Mutating a nanobody against the major cold shock protein

Target, the major cold shock protein: MVQGTVKWFNAEKGFGFIAQENGPDVFAHFSEIQSNSFKSLEEGQKVTFEVEQGQRGLQATNITKIG

Starting nanobody, numbered sequentially along the chain: QVQLQESGGGLVQAGGSLRLSCAASGNDFRILQMGWYRQAPGKEREFVAGIYRAGGAYYADSVKGRFTISRDNAKNTVYLQMNSLKPEDTAVYYCAVLARLYSRPNKQNIYWGQGTQVTVSS

Computed backbone of the complex, before any changes:
């Protein structure tokens, strides 16, 4: 489990990137956001997640907002 | 201001289908995410489905595989196709604007419709 900060999130398409503290940026898709309500992220949002190798590079899974 | 008008609710037998519609009006800003919630008597309002402007959709586990959300961006309208309906789906269904351009996407900024009753008889 890793912490990071949402670098940017395209609110029309539902994806963006998370900046890790020690590592490359990772792709974030809305389907990986853990929420009992609607799913969204904002630039600057602190999150925890896991990093997996996807077909198009590193991606975040089990994204949970901190705060 | 955003105004939401739901339609398509009604009474249907278990196993049946209904299609809900919700048109948003009232200004010229861009709506980025829309969705549906529902509330049964005496229960909390619960999330059903959401859809991004670009078409990415997601669902509560209880309706996945049975309900389909879609949208028509030219009409600012969201639809909920409800198939294989169960008595447990009985509720007031609320259309919601979940995210708008220039607004933070949180629960306090959700715009709600007046709701449409869906009743599924056994």
């Amino acid at each position: 489990m890793v912490q990071g900060t949402v670098k940017w999130f395209n609110a029309e398409k539902g994806f963006g990137f998370i900046a890790q503290e020690n590592g490359p940026d990772v792709f974030a898709h809305f389907s990986e956001i853990q929420s009992n309500s609607f799913k969204s992220l904002e630039e600057g949002q602190k999150v925890t997640f896991e990093v997996e190798q996807g077909q198009r590079g590193l991606q975040a899974t089990n994204i949970t907002k901190i705060g | 201001q955003v105004q939401l008008q739901e339609s398509g609710g009604g009474l249907v037998q278990a196993g049946g289908s209904l299609r809900l519609s919700c048109a948003a009006s009232g200004n010229d800003f861009r709506i980025l995410q829309m969705g549906w919630y529902r509330q049964a008597p005496g229960k909390e309002r619960e999330f059903v489905a959401g859809i991004y402007r670009a078409g990415g959709a997601y669902y509560a586990d209880s309706v996945k595989g049975r309900f389909t959300i879609s949208r028509d961006n030219a009409k600012n309208t969201v639809y909920l196709q409800m198939n294989s309906l169960k008595p447990e789906d009985t509720a007031v269904y609320y259309c919601a604007v979940l995210a708008r351009l220039y607004s933070r996407p949180n629960k306090q900024n959700i715009y709600w419709g007046q709701g449409t009753q869906v009743t599924v008889s056994s």

All structures and binding effects described here are computed predictions and should not be taken as experimental findings.

1. Relative to the starting nanobody, Tyr52Trp with Leu98Val leaves the predicted association about the same. In CDR2, tryptophan keeps the tyrosine's packing against target Ala11 through Gly14 and Phe30, and trades a hydrogen bond to the Lys39 backbone for contact with Phe9 and Lys39. In CDR3, valine meets target Phe38 as leucine did. Gains and losses may cancel, and the starting design remains the current lead.

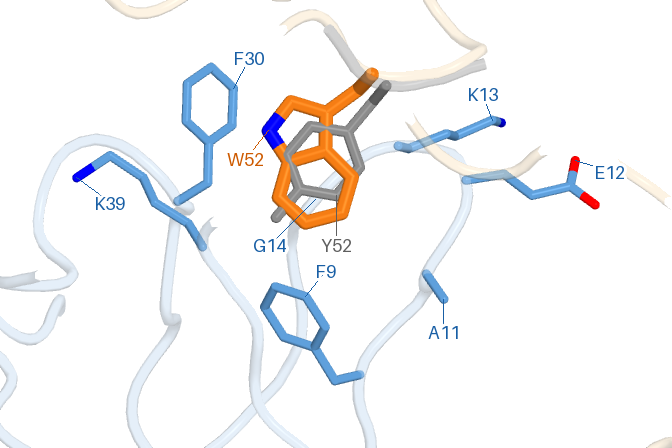
Tyr52Trp, with the old side chain gray, the new one orange, and target residues including Phe9, Phe30 and Lys39 blue. The close-ups each come from a single predicted structure, whose polar contacts are dashed; some don't hold up in repeat predictions, and the text doesn't count them.

2. Here is what Tyr58Lys with Pro105Trp does: it sharply lowers predicted affinity. The binder's Tyr58, in CDR2, lies against target Phe30, Phe38 and Lys39 and hydrogen-bonds to the Lys39 backbone, while its Pro105, in CDR3, rests on target Phe38, Ser40 and Glu42. The variant cannot be placed reliably, and either mutation could be responsible.

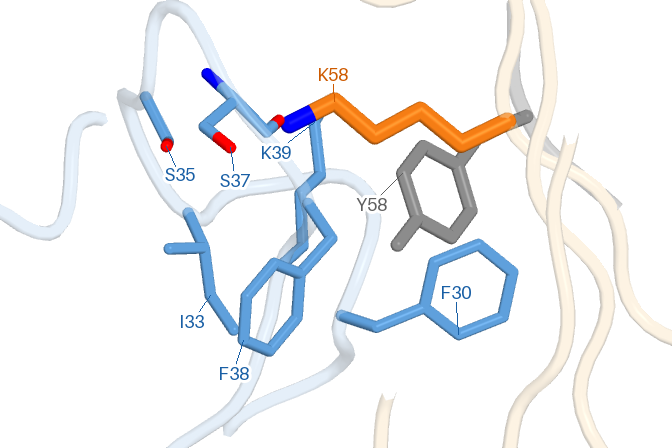
Tyr58Lys laid onto the earlier pose, near target Phe30, Phe38 and Lys39.

3. The binder carrying Arg53His and Asn106Ile is predicted to bind far less well than the current lead. Arg53 of CDR2 leans on target Glu12, their backbones hydrogen-bonded, whereas Asn106 of CDR3 only grazes target Phe38. Disturbing the Glu12 contact is a plausible cause, but there is no dependable model of the complex to check.

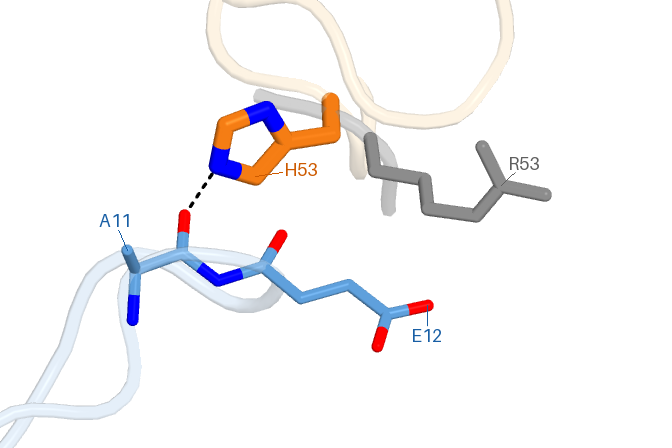
Arg53His beside target Ala11 and Glu12.

4. With Tyr58Met alone, predicted binding drops steeply. Methionine still reaches target Phe30 but gives up Phe38, Lys39 and the backbone hydrogen bond. The nanobody shifts, and its framework Phe47 comes away from target Ser37 and Phe38. A flexible hydrophobic chain apparently cannot replace a flat ring tipped with a hydroxyl.

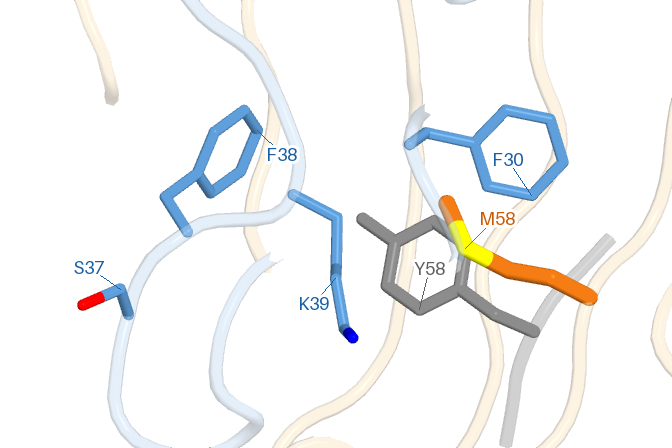
Tyr58Met with target Phe30, Ser37, Phe38 and Lys39.

5. The variant with Tyr58Asp and Leu98Ile is compared with the current lead, and its computed binding is far worse. No trustworthy pose emerges. Both original residues touch target Phe38, and a short, charged aspartate seems a poor partner for that ring, although the milder isoleucine mutation may contribute too.

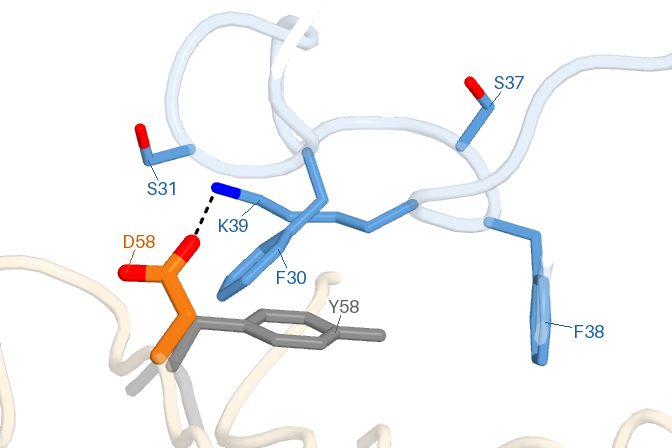
Tyr58Asp with target residues including Phe30, Phe38 and Lys39.

6. Introducing Arg53Tyr and Ala54Asn greatly decreases predicted affinity. In the current lead, both CDR2 residues hydrogen-bond through their backbones to that of target Glu12, and the alanine sits against target Lys13. The new side chains may upset this close approach, but the modelled complex is too uncertain to show how.

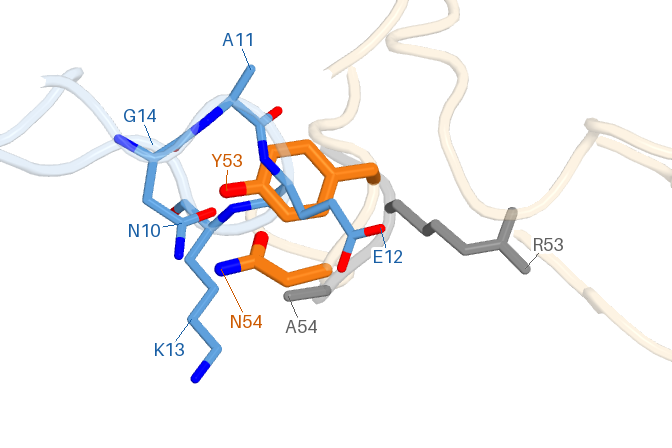
Arg53Tyr and Ala54Asn laid onto the earlier pose, beside target Asn10 through Gly14.

7. Relative to the current lead, Tyr52Ala hardly alters the predicted association and is not kept. Alanine only brushes target Ala11 and Glu12, giving up the ring's broad packing and its hydrogen bond. The binder shifts, however: its Gln33 and Tyr37 settle onto target Phe38, and Gln33 bonds to the target's Ala11 backbone, which may compensate.

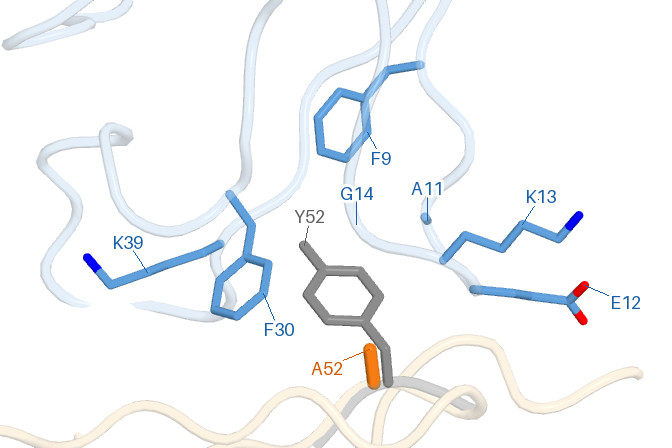
Tyr52Ala with target residues including Ala11, Glu12 and Phe30.

8. What Tyr52Trp with Arg104Tyr does is lower predicted affinity severely, leaving no credible pose. The tryptophan was tolerated in round 1, so suspicion falls on the combination or on replacing CDR3's Arg104, which forms a salt bridge with target Glu42. That bridge disappears without net cost in rounds 1 and 7, so its loss alone is an unlikely explanation.

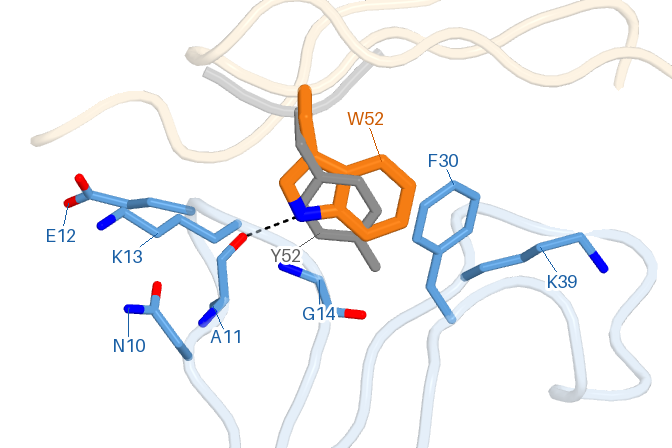
Tyr52Trp with target Asn10 through Gly14, Phe30 and Lys39.

9. Carrying Tyr58Trp, the binder falls far short of the current lead in predicted binding. Tryptophan still covers target Phe30, Phe38 and Lys39, but the hydrogen bond to the Lys39 backbone is gone, and binder Phe47 loses target Phe38. Aromatic character seems insufficient here; tyrosine's hydroxyl, its size or both probably matter.

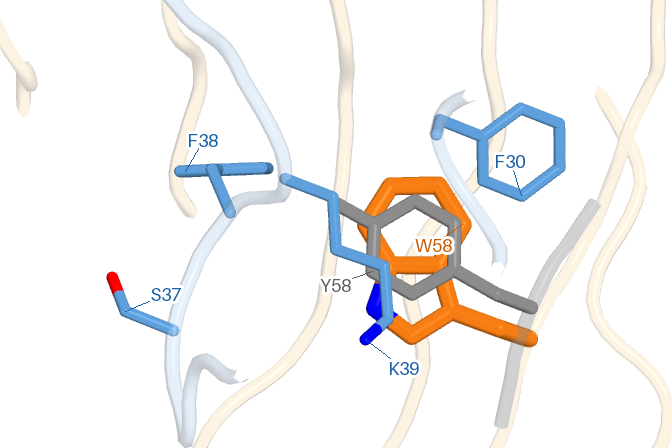
Tyr58Trp with target Phe30, Ser37, Phe38 and Lys39.

10. With Lys107Arg, predicted binding stays about where it is. Either side chain at this CDR3 position merely skims target Ser37 and Phe38, and the positive charge is conserved, so the interface has little to respond to. The current lead keeps its lysine.

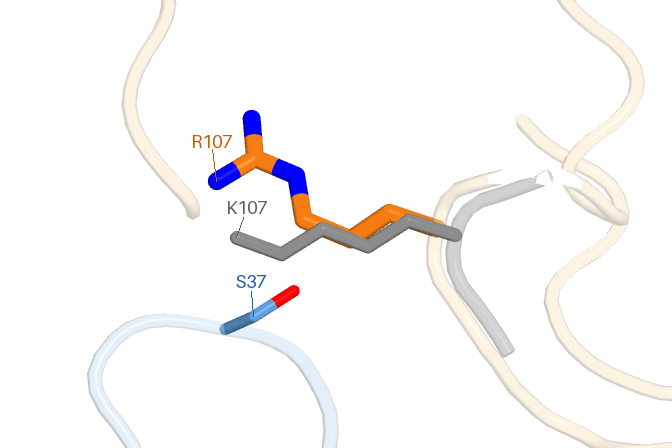
Lys107Arg near target Ser37.

11. Set against the current lead, the Asp28Ser variant is predicted to bind far better, and it becomes the new lead. Neither residue at this CDR1 position touches the target steadily, so direct contacts do not explain the gain. Elsewhere, binder Gln33, Tyr37 and Ala96 close onto target Phe38, while binder Arg104 loses its salt bridge. Removing the charge may act indirectly through the loop's conformation.

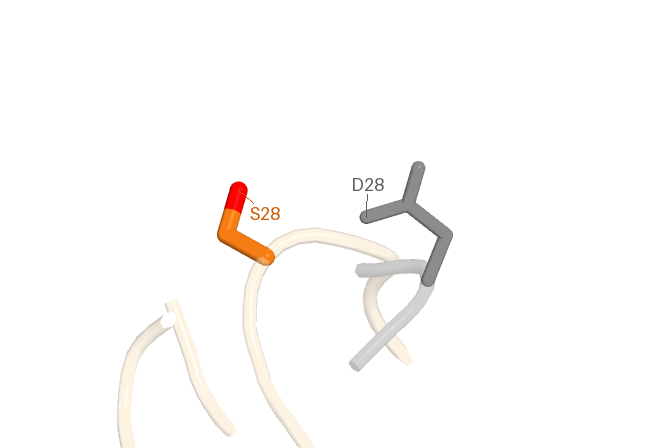
Asp28Ser, with the old binder laid onto the new pose and no target residue near enough to draw.

12. Introducing Ala54Trp and Tyr58Glu into this new lead decreases predicted affinity drastically, with no reliable placement on the target. One mutation puts a bulky ring where alanine met target Lys13; the other puts a carboxylate where tyrosine met target Phe30 and Phe38. Losing the tyrosine could suffice, given rounds 4 and 9, though this pair does not isolate it.

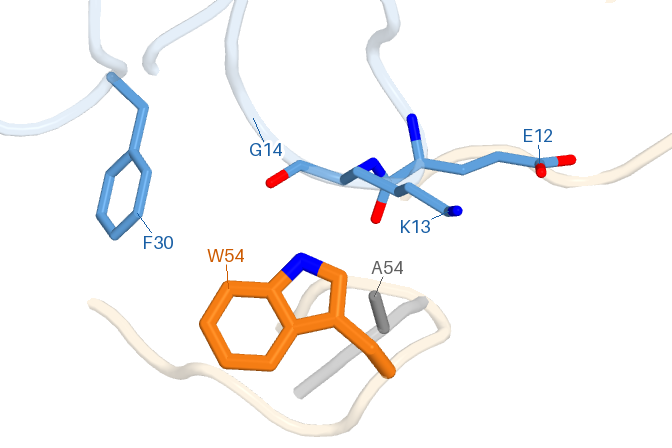
Ala54Trp with target Glu12, Lys13, Gly14 and Phe30.

13. Relative to the current lead, Tyr52Arg greatly weakens the predicted association. Arginine retains target Glu12, Lys13 and Phe30, loses Ala11 and Gly14, and bonds to the backbone of Lys13 instead of Lys39. Since alanine was tolerated in the earlier lead, lost packing is a less likely cause than placing a positive charge near these target lysines.

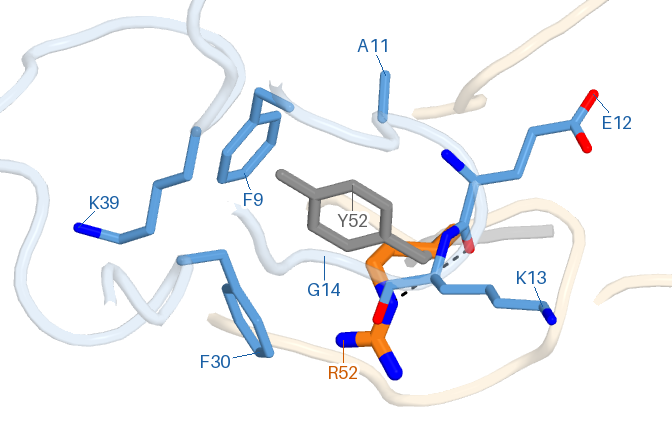
Tyr52Arg with target residues including Lys13, Phe30 and Lys39.

14. The effect of Leu32Asn with Ala54Tyr is to leave predicted affinity roughly unchanged, and neither is carried forward. In CDR1, asparagine touches target Ala11 as leucine did. The new tyrosine preserves the backbone bond to target Glu12 and the contact with Lys13, and adds packing against Glu12. Bulk at binder position 54 can therefore be accommodated, at least in this pairing.

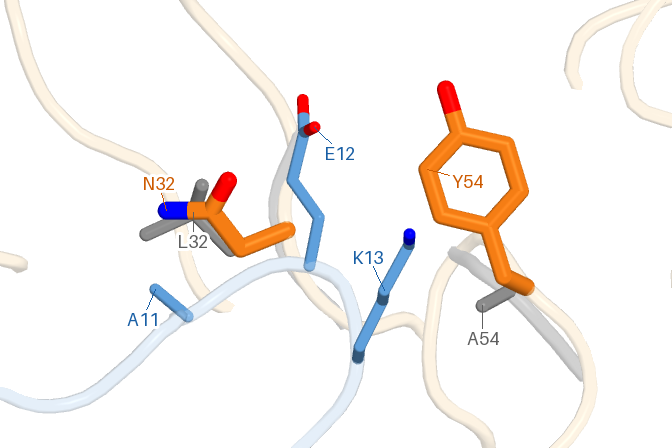
Leu32Asn and Ala54Tyr with target Ala11, Glu12 and Lys13.

15. The binder carrying Arg30Asp and Gly35Ile, both in CDR1, trails the current lead by a wide margin in predicted binding. Aspartate replaces the salt bridge partner of target Glu12 with a like charge, and isoleucine adds bulk where glycine lies at the edge of target Phe38. Repulsion and crowding are both plausible, but no convincing pose is available to judge between them.

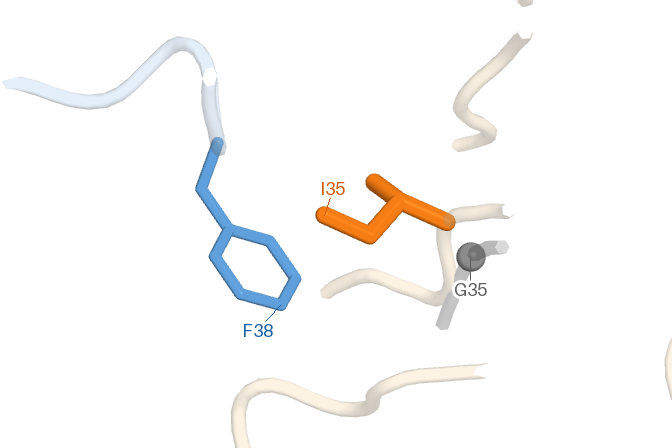
Gly35Ile beside target Phe38.

16. With Met34Ser and Ile110Thr, predicted binding goes up, and both mutations are kept. Position 34 in CDR1 scarcely meets target Phe38 before or after, while threonine in CDR3 largely gives up the isoleucine's contact with that ring. Hydrogen bonds from binder Tyr37 to target Ser37 and from binder Gln108 to target Ser40 also disappear. These contacts do not account for the improvement, and neither mutation can be credited alone.

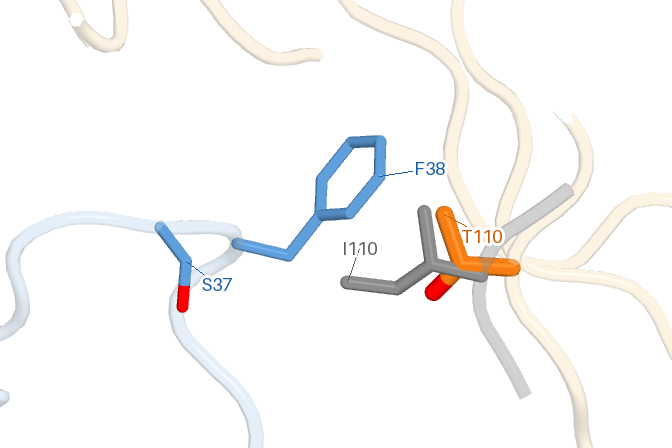
Ile110Thr with target Ser37 and Phe38.

The best design carries Asp28Ser, Met34Ser and Ile110Thr, has a confidently modelled interface, and is predicted to bind far better than the start: QVQLQESGGGLVQAGGSLRLSCAASGNSFRILQSGWYRQAPGKEREFVAGIYRAGGAYYADSVKGRFTISRDNAKNTVYLQMNSLKPEDTAVYYCAVLARLYSRPNKQNTYWGQGTQVTVSS

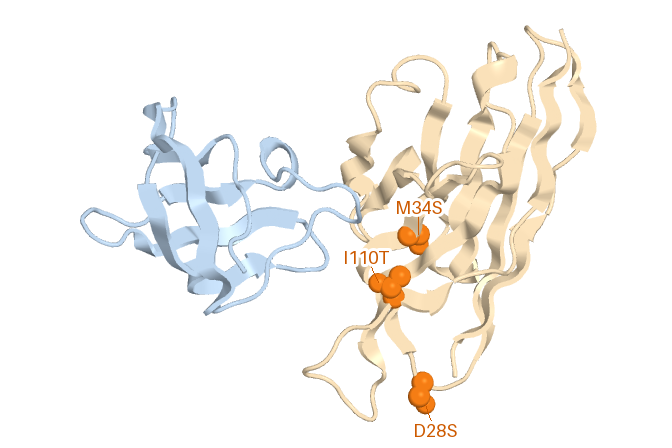
The final complex, with the target pale blue, the binder pale orange and the mutated side chains as orange spheres.

The predictions favor a binder that surrounds target Phe38, here with Gln33, Tyr37, Phe47, Tyr58, Ala96 and Leu98. The clearest preference is for tyrosine at binder position 58, combining ring packing with a hydrogen bond to the target's Lys39 backbone. At the target loop around Glu12, they favor keeping the binder's positively charged Arg30, the packing of Arg53 and the backbone hydrogen bond from position 54, although these were only mutated in pairs. Binder position 52 accepts an aromatic residue or alanine.

The predicted gains come from small polar residues at the margins of the interface or outside it: serine at binder position 28, and serine at 34 together with threonine at 110. The changes to avoid in the binder are replacing Tyr58, even with tryptophan, and putting arginine at 52. On weaker evidence, the same goes for aspartate at 30, bulk at 35 and aromatic rings at 53 or 104.